Designing a helical minibinder against a Streptosporangium ESX-1 secretion-associated protein

The site on this ESX-1 secretion-associated protein from Streptosporangium is a long, mostly helical surface, rich in alanine and leucine and interrupted by polar residues and a short loop. Because one greasy patch looks much like the next, a binder has to bury nonpolar surface while also settling into a single register. All structures and binding effects described here are computed, not measured.

Target sequence: MERVLGVDEGSYITAAKALKEAADSFGQHTDALLAAIAGGGRSPWGIGVIGLAMDEVNERLGQACHHVRHNLDTTCEALLTTADHHADTRLVITDAMRALGREPENG

Starting binder sequence: MSKKEKKLKKLKKKLKNIEKQQKDLDNMAGDLDKFFEINKGLGPPPNGEELYKDEKEYLEVMKEKLDLLKKELEEEIEEEEEEKKKKKKKK

Predicted structure:
């Protein structure tokens, strides 16, 4: 029978790894999307009104995708750094920060 | 190949490219859903729900714009095919 701990280290590492896999998959699909825009043809949309509208959509899509990708990567990096050193402590600190709604006093 | 047949072929290739982008965007939306579902399991609301809402909104706006451009392209293809039909009728 397993001990009553919040999350054991093995389960936490497995979840963090799955999180990184999802972030990496998002990034790979982002790369595929952007490659299709840039490399799927010289100007796959043409230069008319549709082409100009499509260029704007693709630029904004690239910005949104990179923004999301950055956020996912940053979240994953923070979780993995904490998991390396303080899996159980992280669980306690996360609960405390959530309960207080602010940073811990020791910074 | 006639000038109109070349134009129609190019339009249909553009449609396939847009459909490919739609599929990639759907896969990205699925990856985002998976990410925040796992993240929710690791911790409390600050880890996920408001960030997920903002990121999901970015993708939804882009999906909407892509759908609009797809519709415009489909209309242009329909117009070319209608013009082909009118030529057959006049013969």
């Amino acid at each position: 029978m397993e001990r009553v701990l919040g999350v054991d280290e093995g389960s936490y590492i497995t979840a963090a790894k799955a999180l990184k896999e999802a972030a990496d998959s998002f990034g790979q699909h982002t790369d595929a999307l952007l490659a299709a825009i840039a490399g799927g043809g010289r100007s796959p949309w043409g230069i008319g009104v549709i082409g100009l509208a499509m260029d704007e959509v693709n630029e904004r899509l690239g910005q949104a995708c990179h923004h999301v990708r950055h956020n996912l990567d940053t979240t994953c990096e923070a979780l993995l750094t904490t998991a390396d050193h303080h899996a159980d402590t992280r669980l306690v600190i996360t609960d405390a920060m959530r309960a207080l709604g602010r940073e811990p006093e020791n910074g | 190949m006639s000038k109109k047949e070349k134009k129609l072929k190019k339009l249909k290739k553009k449609l396939k490219n847009i459909e490919k982008q739609q599929k990639d965007l759907d896969n990205m939306a699925g990856d985002l859903d998976k990410f925040f579902e796992i993240n929710k399991g690791l911790g409390p609301p600050p880890n996920g729900e408001e960030l997920y809402k903002d990121e999901k909104e970015y993708l939804e706006v882009m999906k909407e714009k892509l759908d609009l451009l797809k519709k415009e392209l489909e209309e242009e293809i329909e117009e070319e095919e209608e013009e082909k039909k009118k030529k057959k009728k006049k013969k």

The 91-residue starting binder is highly charged, and its two helices have no reliable placement on the target. It is the first template, meaning the best design so far, from which each candidate is made and against which it is judged.

1. With K14→R and F35→L, both in the binder's first helix, the candidate scores below the template. One edit keeps a positive charge and the other trims an aromatic ring to an aliphatic branch. Neither design docks reliably, so no contact explains the difference.

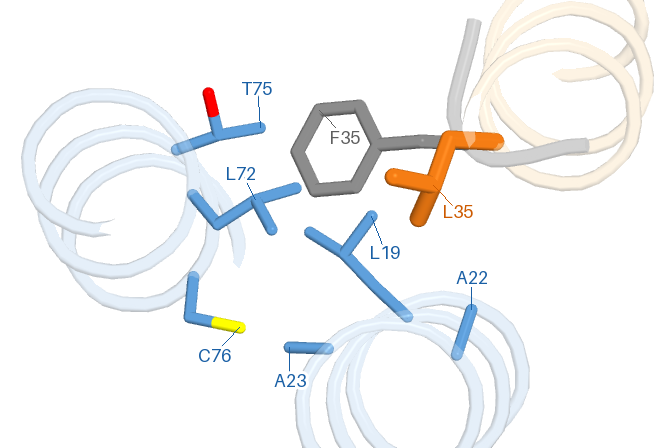
F35→L near target L19, A22, L72 and C76, with the old side chain gray, the new one orange and target residues blue. These views use one predicted model apiece and draw its polar contacts as dashes; only those that persist from model to model count as bonds in the text.

2. K14→L, paired with L73→K in the second helix, underperforms in silico. The pair effectively moves a hydrophobic side chain from one helix to the other, and the binding mode remains undefined.

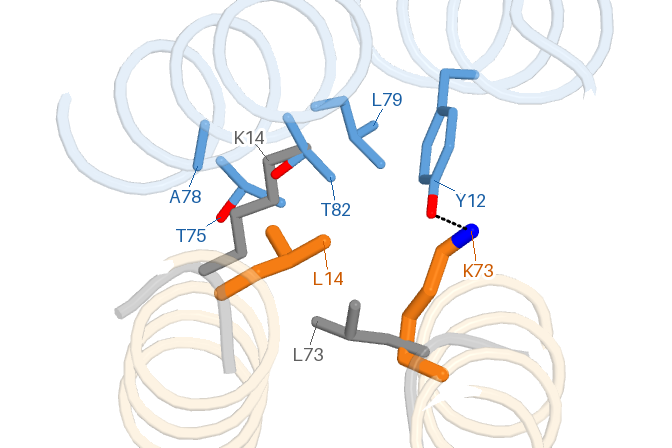
K14→L and L73→K near target Y12, T75 and L79, with the old binder laid onto the new pose.

3. Predicted affinity decreases with K14→Y and E55→A. The first helix gains a ring and the second loses a carboxylate, still without a pose firm enough to interpret.

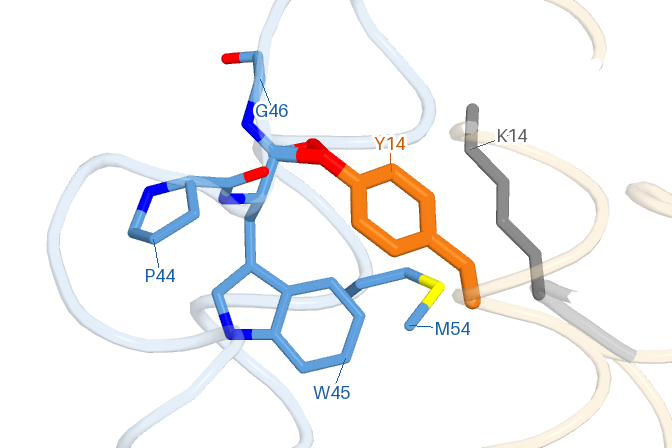
K14→Y near target P44, W45 and M54.

4. K14→Y alone outperforms the template in silico and replaces it. A defined pose now appears, in which Y14 lies against the target's loop residue W45 and hydrogen-bonds to its backbone. Tyrosine offers both a flat face and a hydroxyl, which plausibly helps fix the register. The comparison with candidate 3 also shows that E55→A is costly in this background.

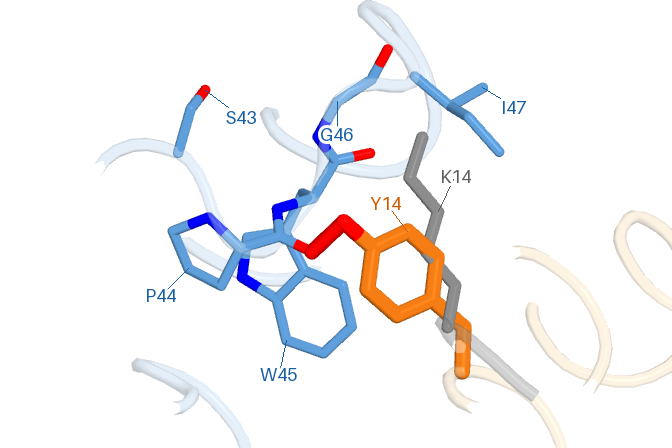
K14→Y beside target S43, P44 and W45.

5. Combining L25→Y, I38→F and P45→Q makes the modelled interface deteriorate sharply, and the pose is no longer dependable. In the template, L25 meets target L61, I38 rests on target A15, A18 and L19, and the binder's loop proline makes no lasting contact. The rings may be too bulky for these close helix contacts, or the loop may need its proline.

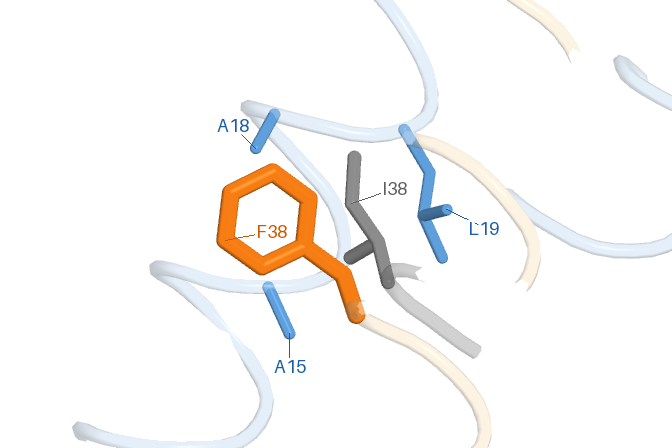
I38→F beside target A15, A18 and L19.

6. L11→M with L69→I brings a large increase in predicted affinity, and both are carried forward. L11 had no consistent partner, whereas M11 reaches target P44; I69 keeps the leucine's contacts with target A53 and M54. Binder Y14, N17 and M28 pick up target S43, G40 and L33 respectively, while binder L73 leaves target I50. Methionine's flexible reach toward the loop is a tempting explanation, but neither edit is tested alone.

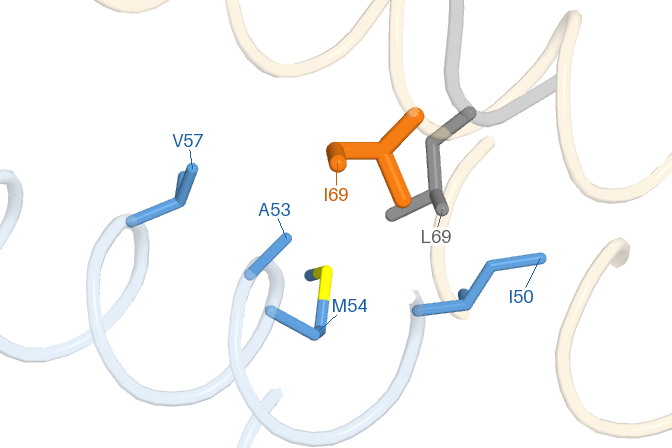
L69→I beside target I50, A53, M54 and V57.

7. The candidate carrying N27→L and F35→I scores far below the template. Position 27 touches target H29 either way. F35, however, spans target L19, A22, A23, L72, T75 and C76, and isoleucine lets go of A23, T75 and C76. Contacts with target G40 and a hydrogen bond from binder D24 also disappear. An underfilled pocket between target helices is the likely problem, though N27→L may contribute.

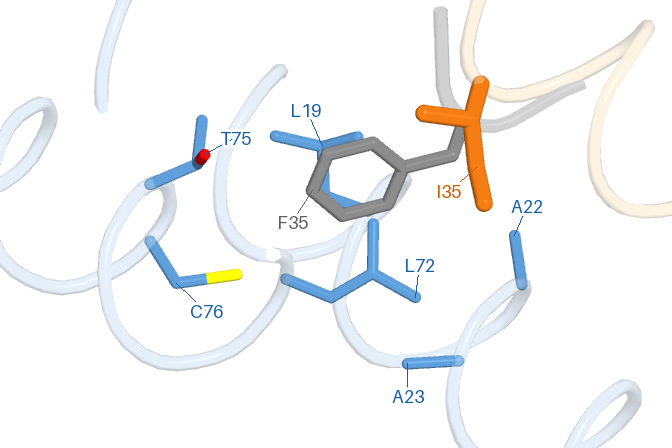
F35→I among target L19, A22, A23, L72, T75 and C76.

8. M62→L leaves predicted affinity essentially unchanged, so the template stays. Both side chains lie against target R60 and L61, suggesting that either can supply the nonpolar surface needed here.

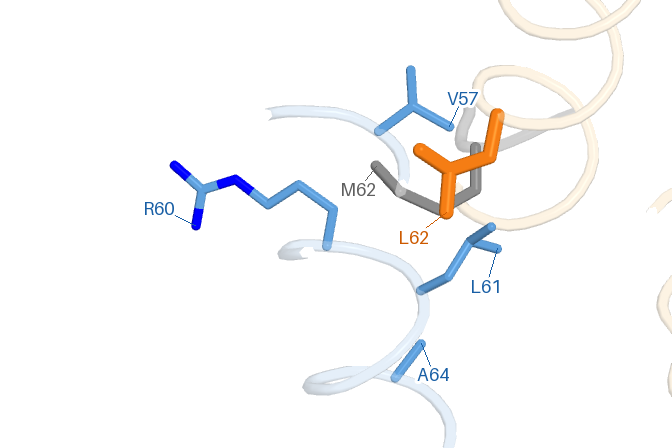
M62→L beside target R60 and L61.

9. The modelled interface improves with Q21→K, L42→M and M62→L, and this becomes the template. K21 keeps the glutamine's contacts with target L33 and I37, adds A36 and M54, and hydrogen-bonds to N58. Lysine suits such a spot, with methylenes for packing and an amine at the tip. M42 adds target A16 to the leucine's Y12, A15 and L79, while L62 keeps the same partners and binder K65 loses target V57. Since M62→L was neutral alone, the gain probably comes from one or both of the other edits.

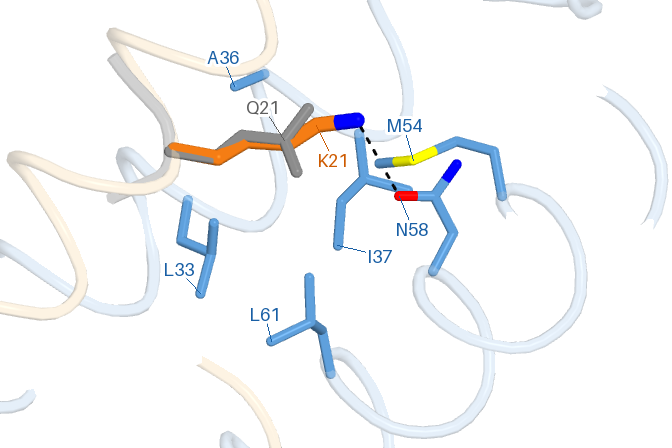
Q21→K among target L33, A36, I37, M54 and N58.

10. L25→I together with L73→S scores above the template and takes its place. I25 holds target L61 but releases L33, and the small S73 still touches target W45. Along the second helix, E55 moves its hydrogen bond from target N71 to H67, and Y58 and K65 gain target R60 and V57. Binder K21 and I69 lose target M54 and V57. The edited side chains gain no partners themselves, so the benefit may lie in a subtle reseating of the helices.

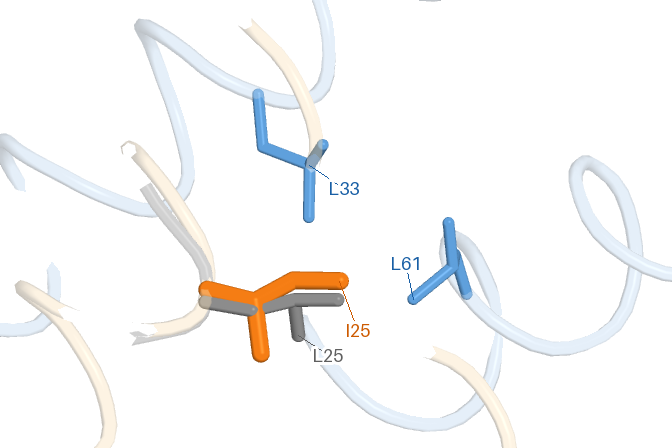
L25→I near target L33 and L61.

11. With M42→R and E76→D, predicted affinity decreases steeply and the model cannot place the binder with confidence. M42 had occupied a nonpolar patch formed by target Y12, A15, A16, L19 and L79, where a charged guanidinium would probably be costly to bury. At the other end of the site, aspartate may be too short to reproduce E76's contact with target W45.

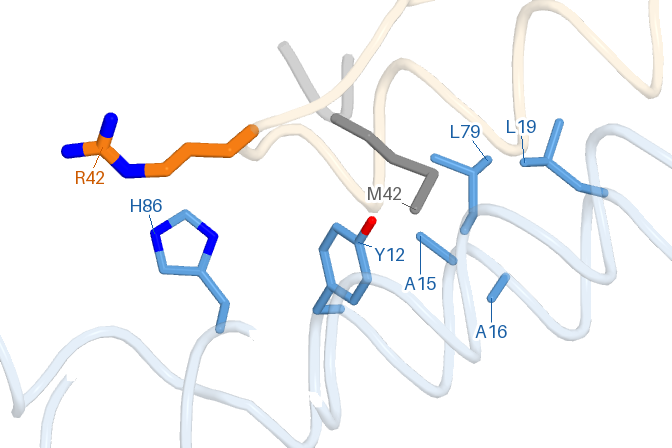
M42→R near target Y12, A15, A16, L19 and L79, with the variant laid onto the earlier design's pose.

12. D24→I scores about level with the template and is not kept. Isoleucine retains target A32 and L33 and adds H29, but cannot make the aspartate's hydrogen bond to the L33 backbone. A few contacts elsewhere also trade places. Extra packing seems roughly to repay the lost polar interaction.

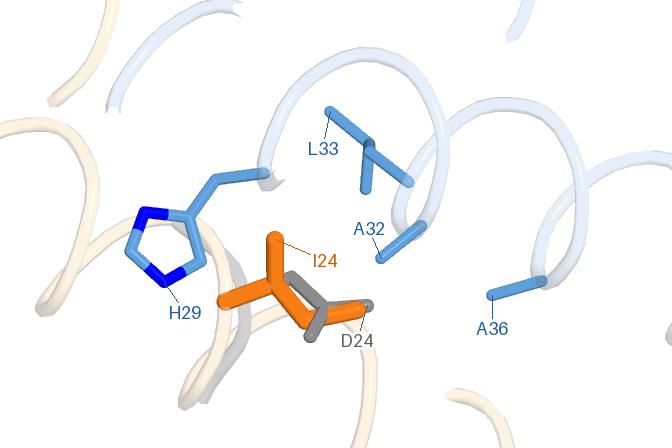
D24→I beside target H29, A32 and L33.

13. The combination of M11→K, Y14→L and L62→I underperforms badly in silico. K11 and I62 keep their predecessors' partners, but L14 holds only target P44 and W45, giving up S43 and M54. Nearby, binder N17 and K21 lose their hydrogen bonds to target A36 and N58, and a new one from binder E55 to target N71 does not compensate. The missing tyrosine plausibly loosens this end, although the charge at position 11 or the branching at 62 could share the blame.

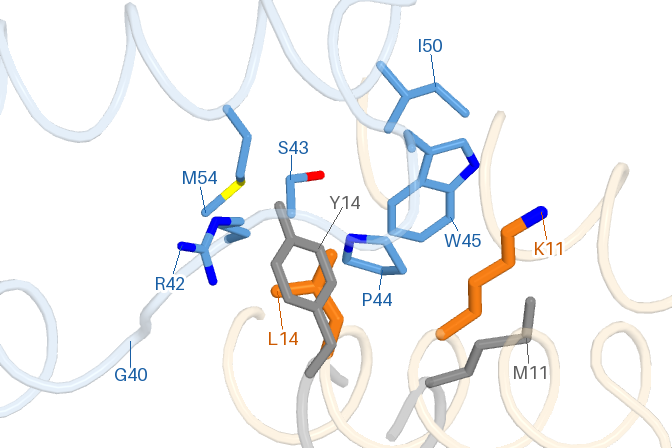
Y14→L and M11→K near target S43, P44, W45 and M54.

14. After D67→E, the candidate scores well below the template. D67, in the second helix, has no persistent target contact; E67 hydrogen-bonds to target H29, but with the binder in a different pose. A single added methylene may thus favor a poorer arrangement, and a new hydrogen bond need not mean a better interface.

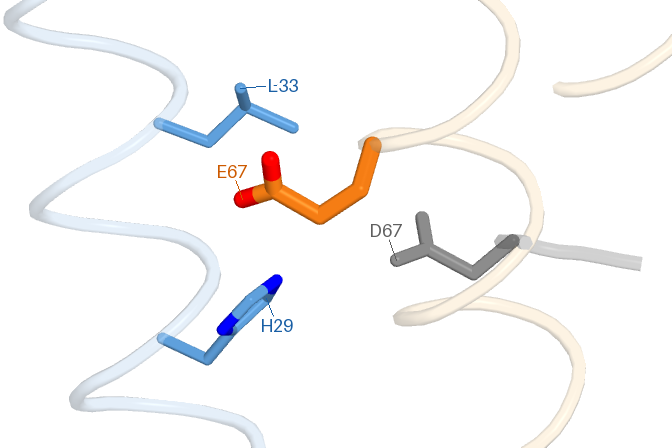
D67→E near target H29 and L33, with the old binder laid onto the new pose.

15. M11→F and F35→N cause a large drop in predicted affinity, leaving no trustworthy pose. Asparagine would put a small polar amide into the hydrophobic pocket that F35 fills, which is probably unfavorable. A rigid ring may also fit target P44 and W45 less easily than M11 does.

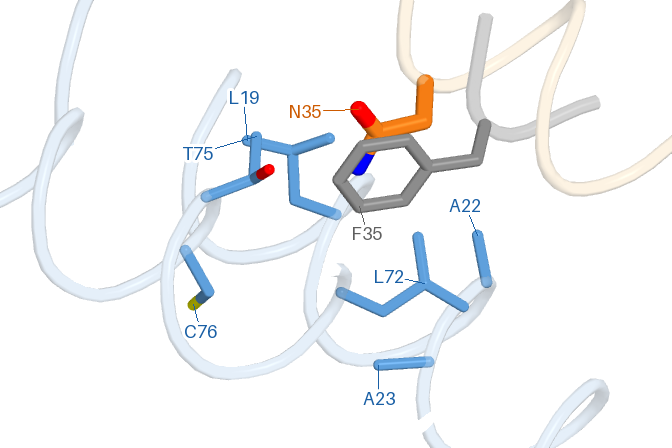
F35→N among target L19, A22, A23, L72, T75 and C76.

16. For K21→R, N27→D and E72→M, the modelled interface deteriorates markedly. R21 keeps the hydrogen bond to target N58 but loses A36, and binder K10 leaves target P44. D27 and M72 still touch target H29 and I50, and binder I69 and E76 even gain contacts. These modest shifts do not explain so large a decline.

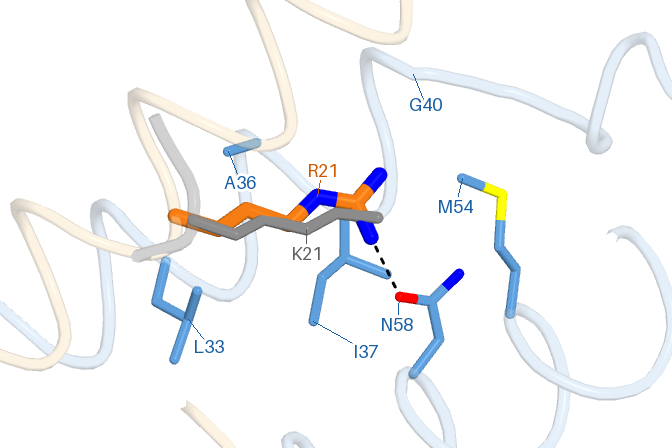
K21→R among target L33, A36, I37 and N58.

17. M11→G, I18→S and F35→L together score far below the template, and docking becomes uncertain. Each edit shrinks a nonpolar side chain that met the target: M11 at P44 and W45, I18 at M54, and F35 in its pocket. Glycine may also destabilize the helix, so several causes are plausible.

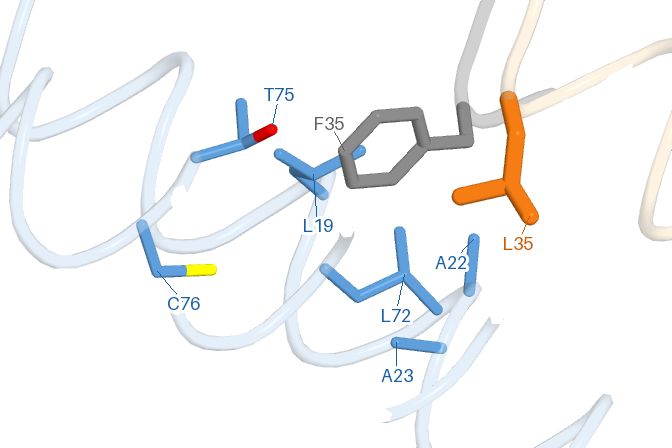
F35→L among target L19, A22, A23, L72, T75 and C76.

18. K13→A makes no appreciable difference to predicted affinity and is not adopted. Neither side chain engages the target consistently, and only binder Y58's contact with target R60 is lost. Even next to Y14, a position off the interface can evidently accept a change.

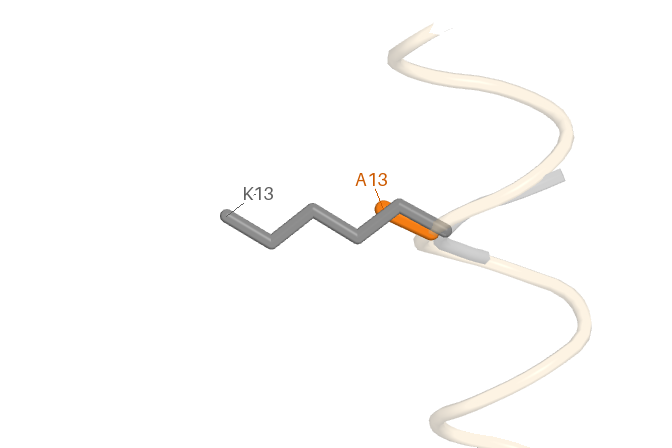
K13→A, with no target residue close enough to be drawn.

The best design overall is candidate 10, which carries L11→M, K14→Y, Q21→K, L25→I, L42→M, M62→L, L69→I and L73→S. It scores far above the starting binder and has a confidently predicted interface.

Final binder sequence: MSKKEKKLKKMKKYLKNIEKKQKDIDNMAGDLDKFFEINKGMGPPPNGEELYKDEKEYLEVLKEKLDLIKKESEEEIEEEEEEKKKKKKKK

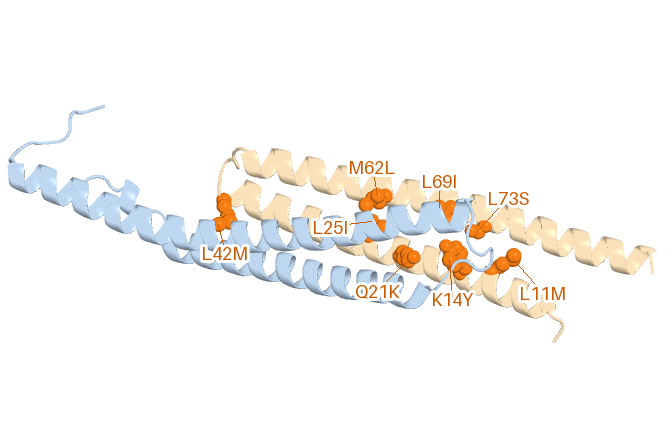
The final complex, with the target pale blue, the binder pale orange and side chains that differ from the start as orange spheres.

The predictions favor a binder whose first helix grips both ends of this site. At the target's P44–W45 loop, that means tyrosine at binder position 14, the only edit that helps when made alone, with methionine at 11. At the far end, it means phenylalanine at 35 between target L19 and L72, flanked by aliphatic side chains such as I38 and M42. In between, the favored design has nonpolar residues at 18, 25, 28 and 32, a lysine at 21 reaching target N58, and an aspartate at 31 hydrogen-bonding to target S25 and H29.

The second helix contributes L62, L66 and I69 along the target's A53–L61 stretch, with E55 as a polar partner for target H67. Positions 13, 24 and 62 tolerate the single edits tried there. The predictions argue against removing the carboxylate at 55 or lengthening D67. Less certainly, because those edits came in combinations, they also disfavor smaller side chains at 14 or 35, rings at 25 or 38, and a charge at 42.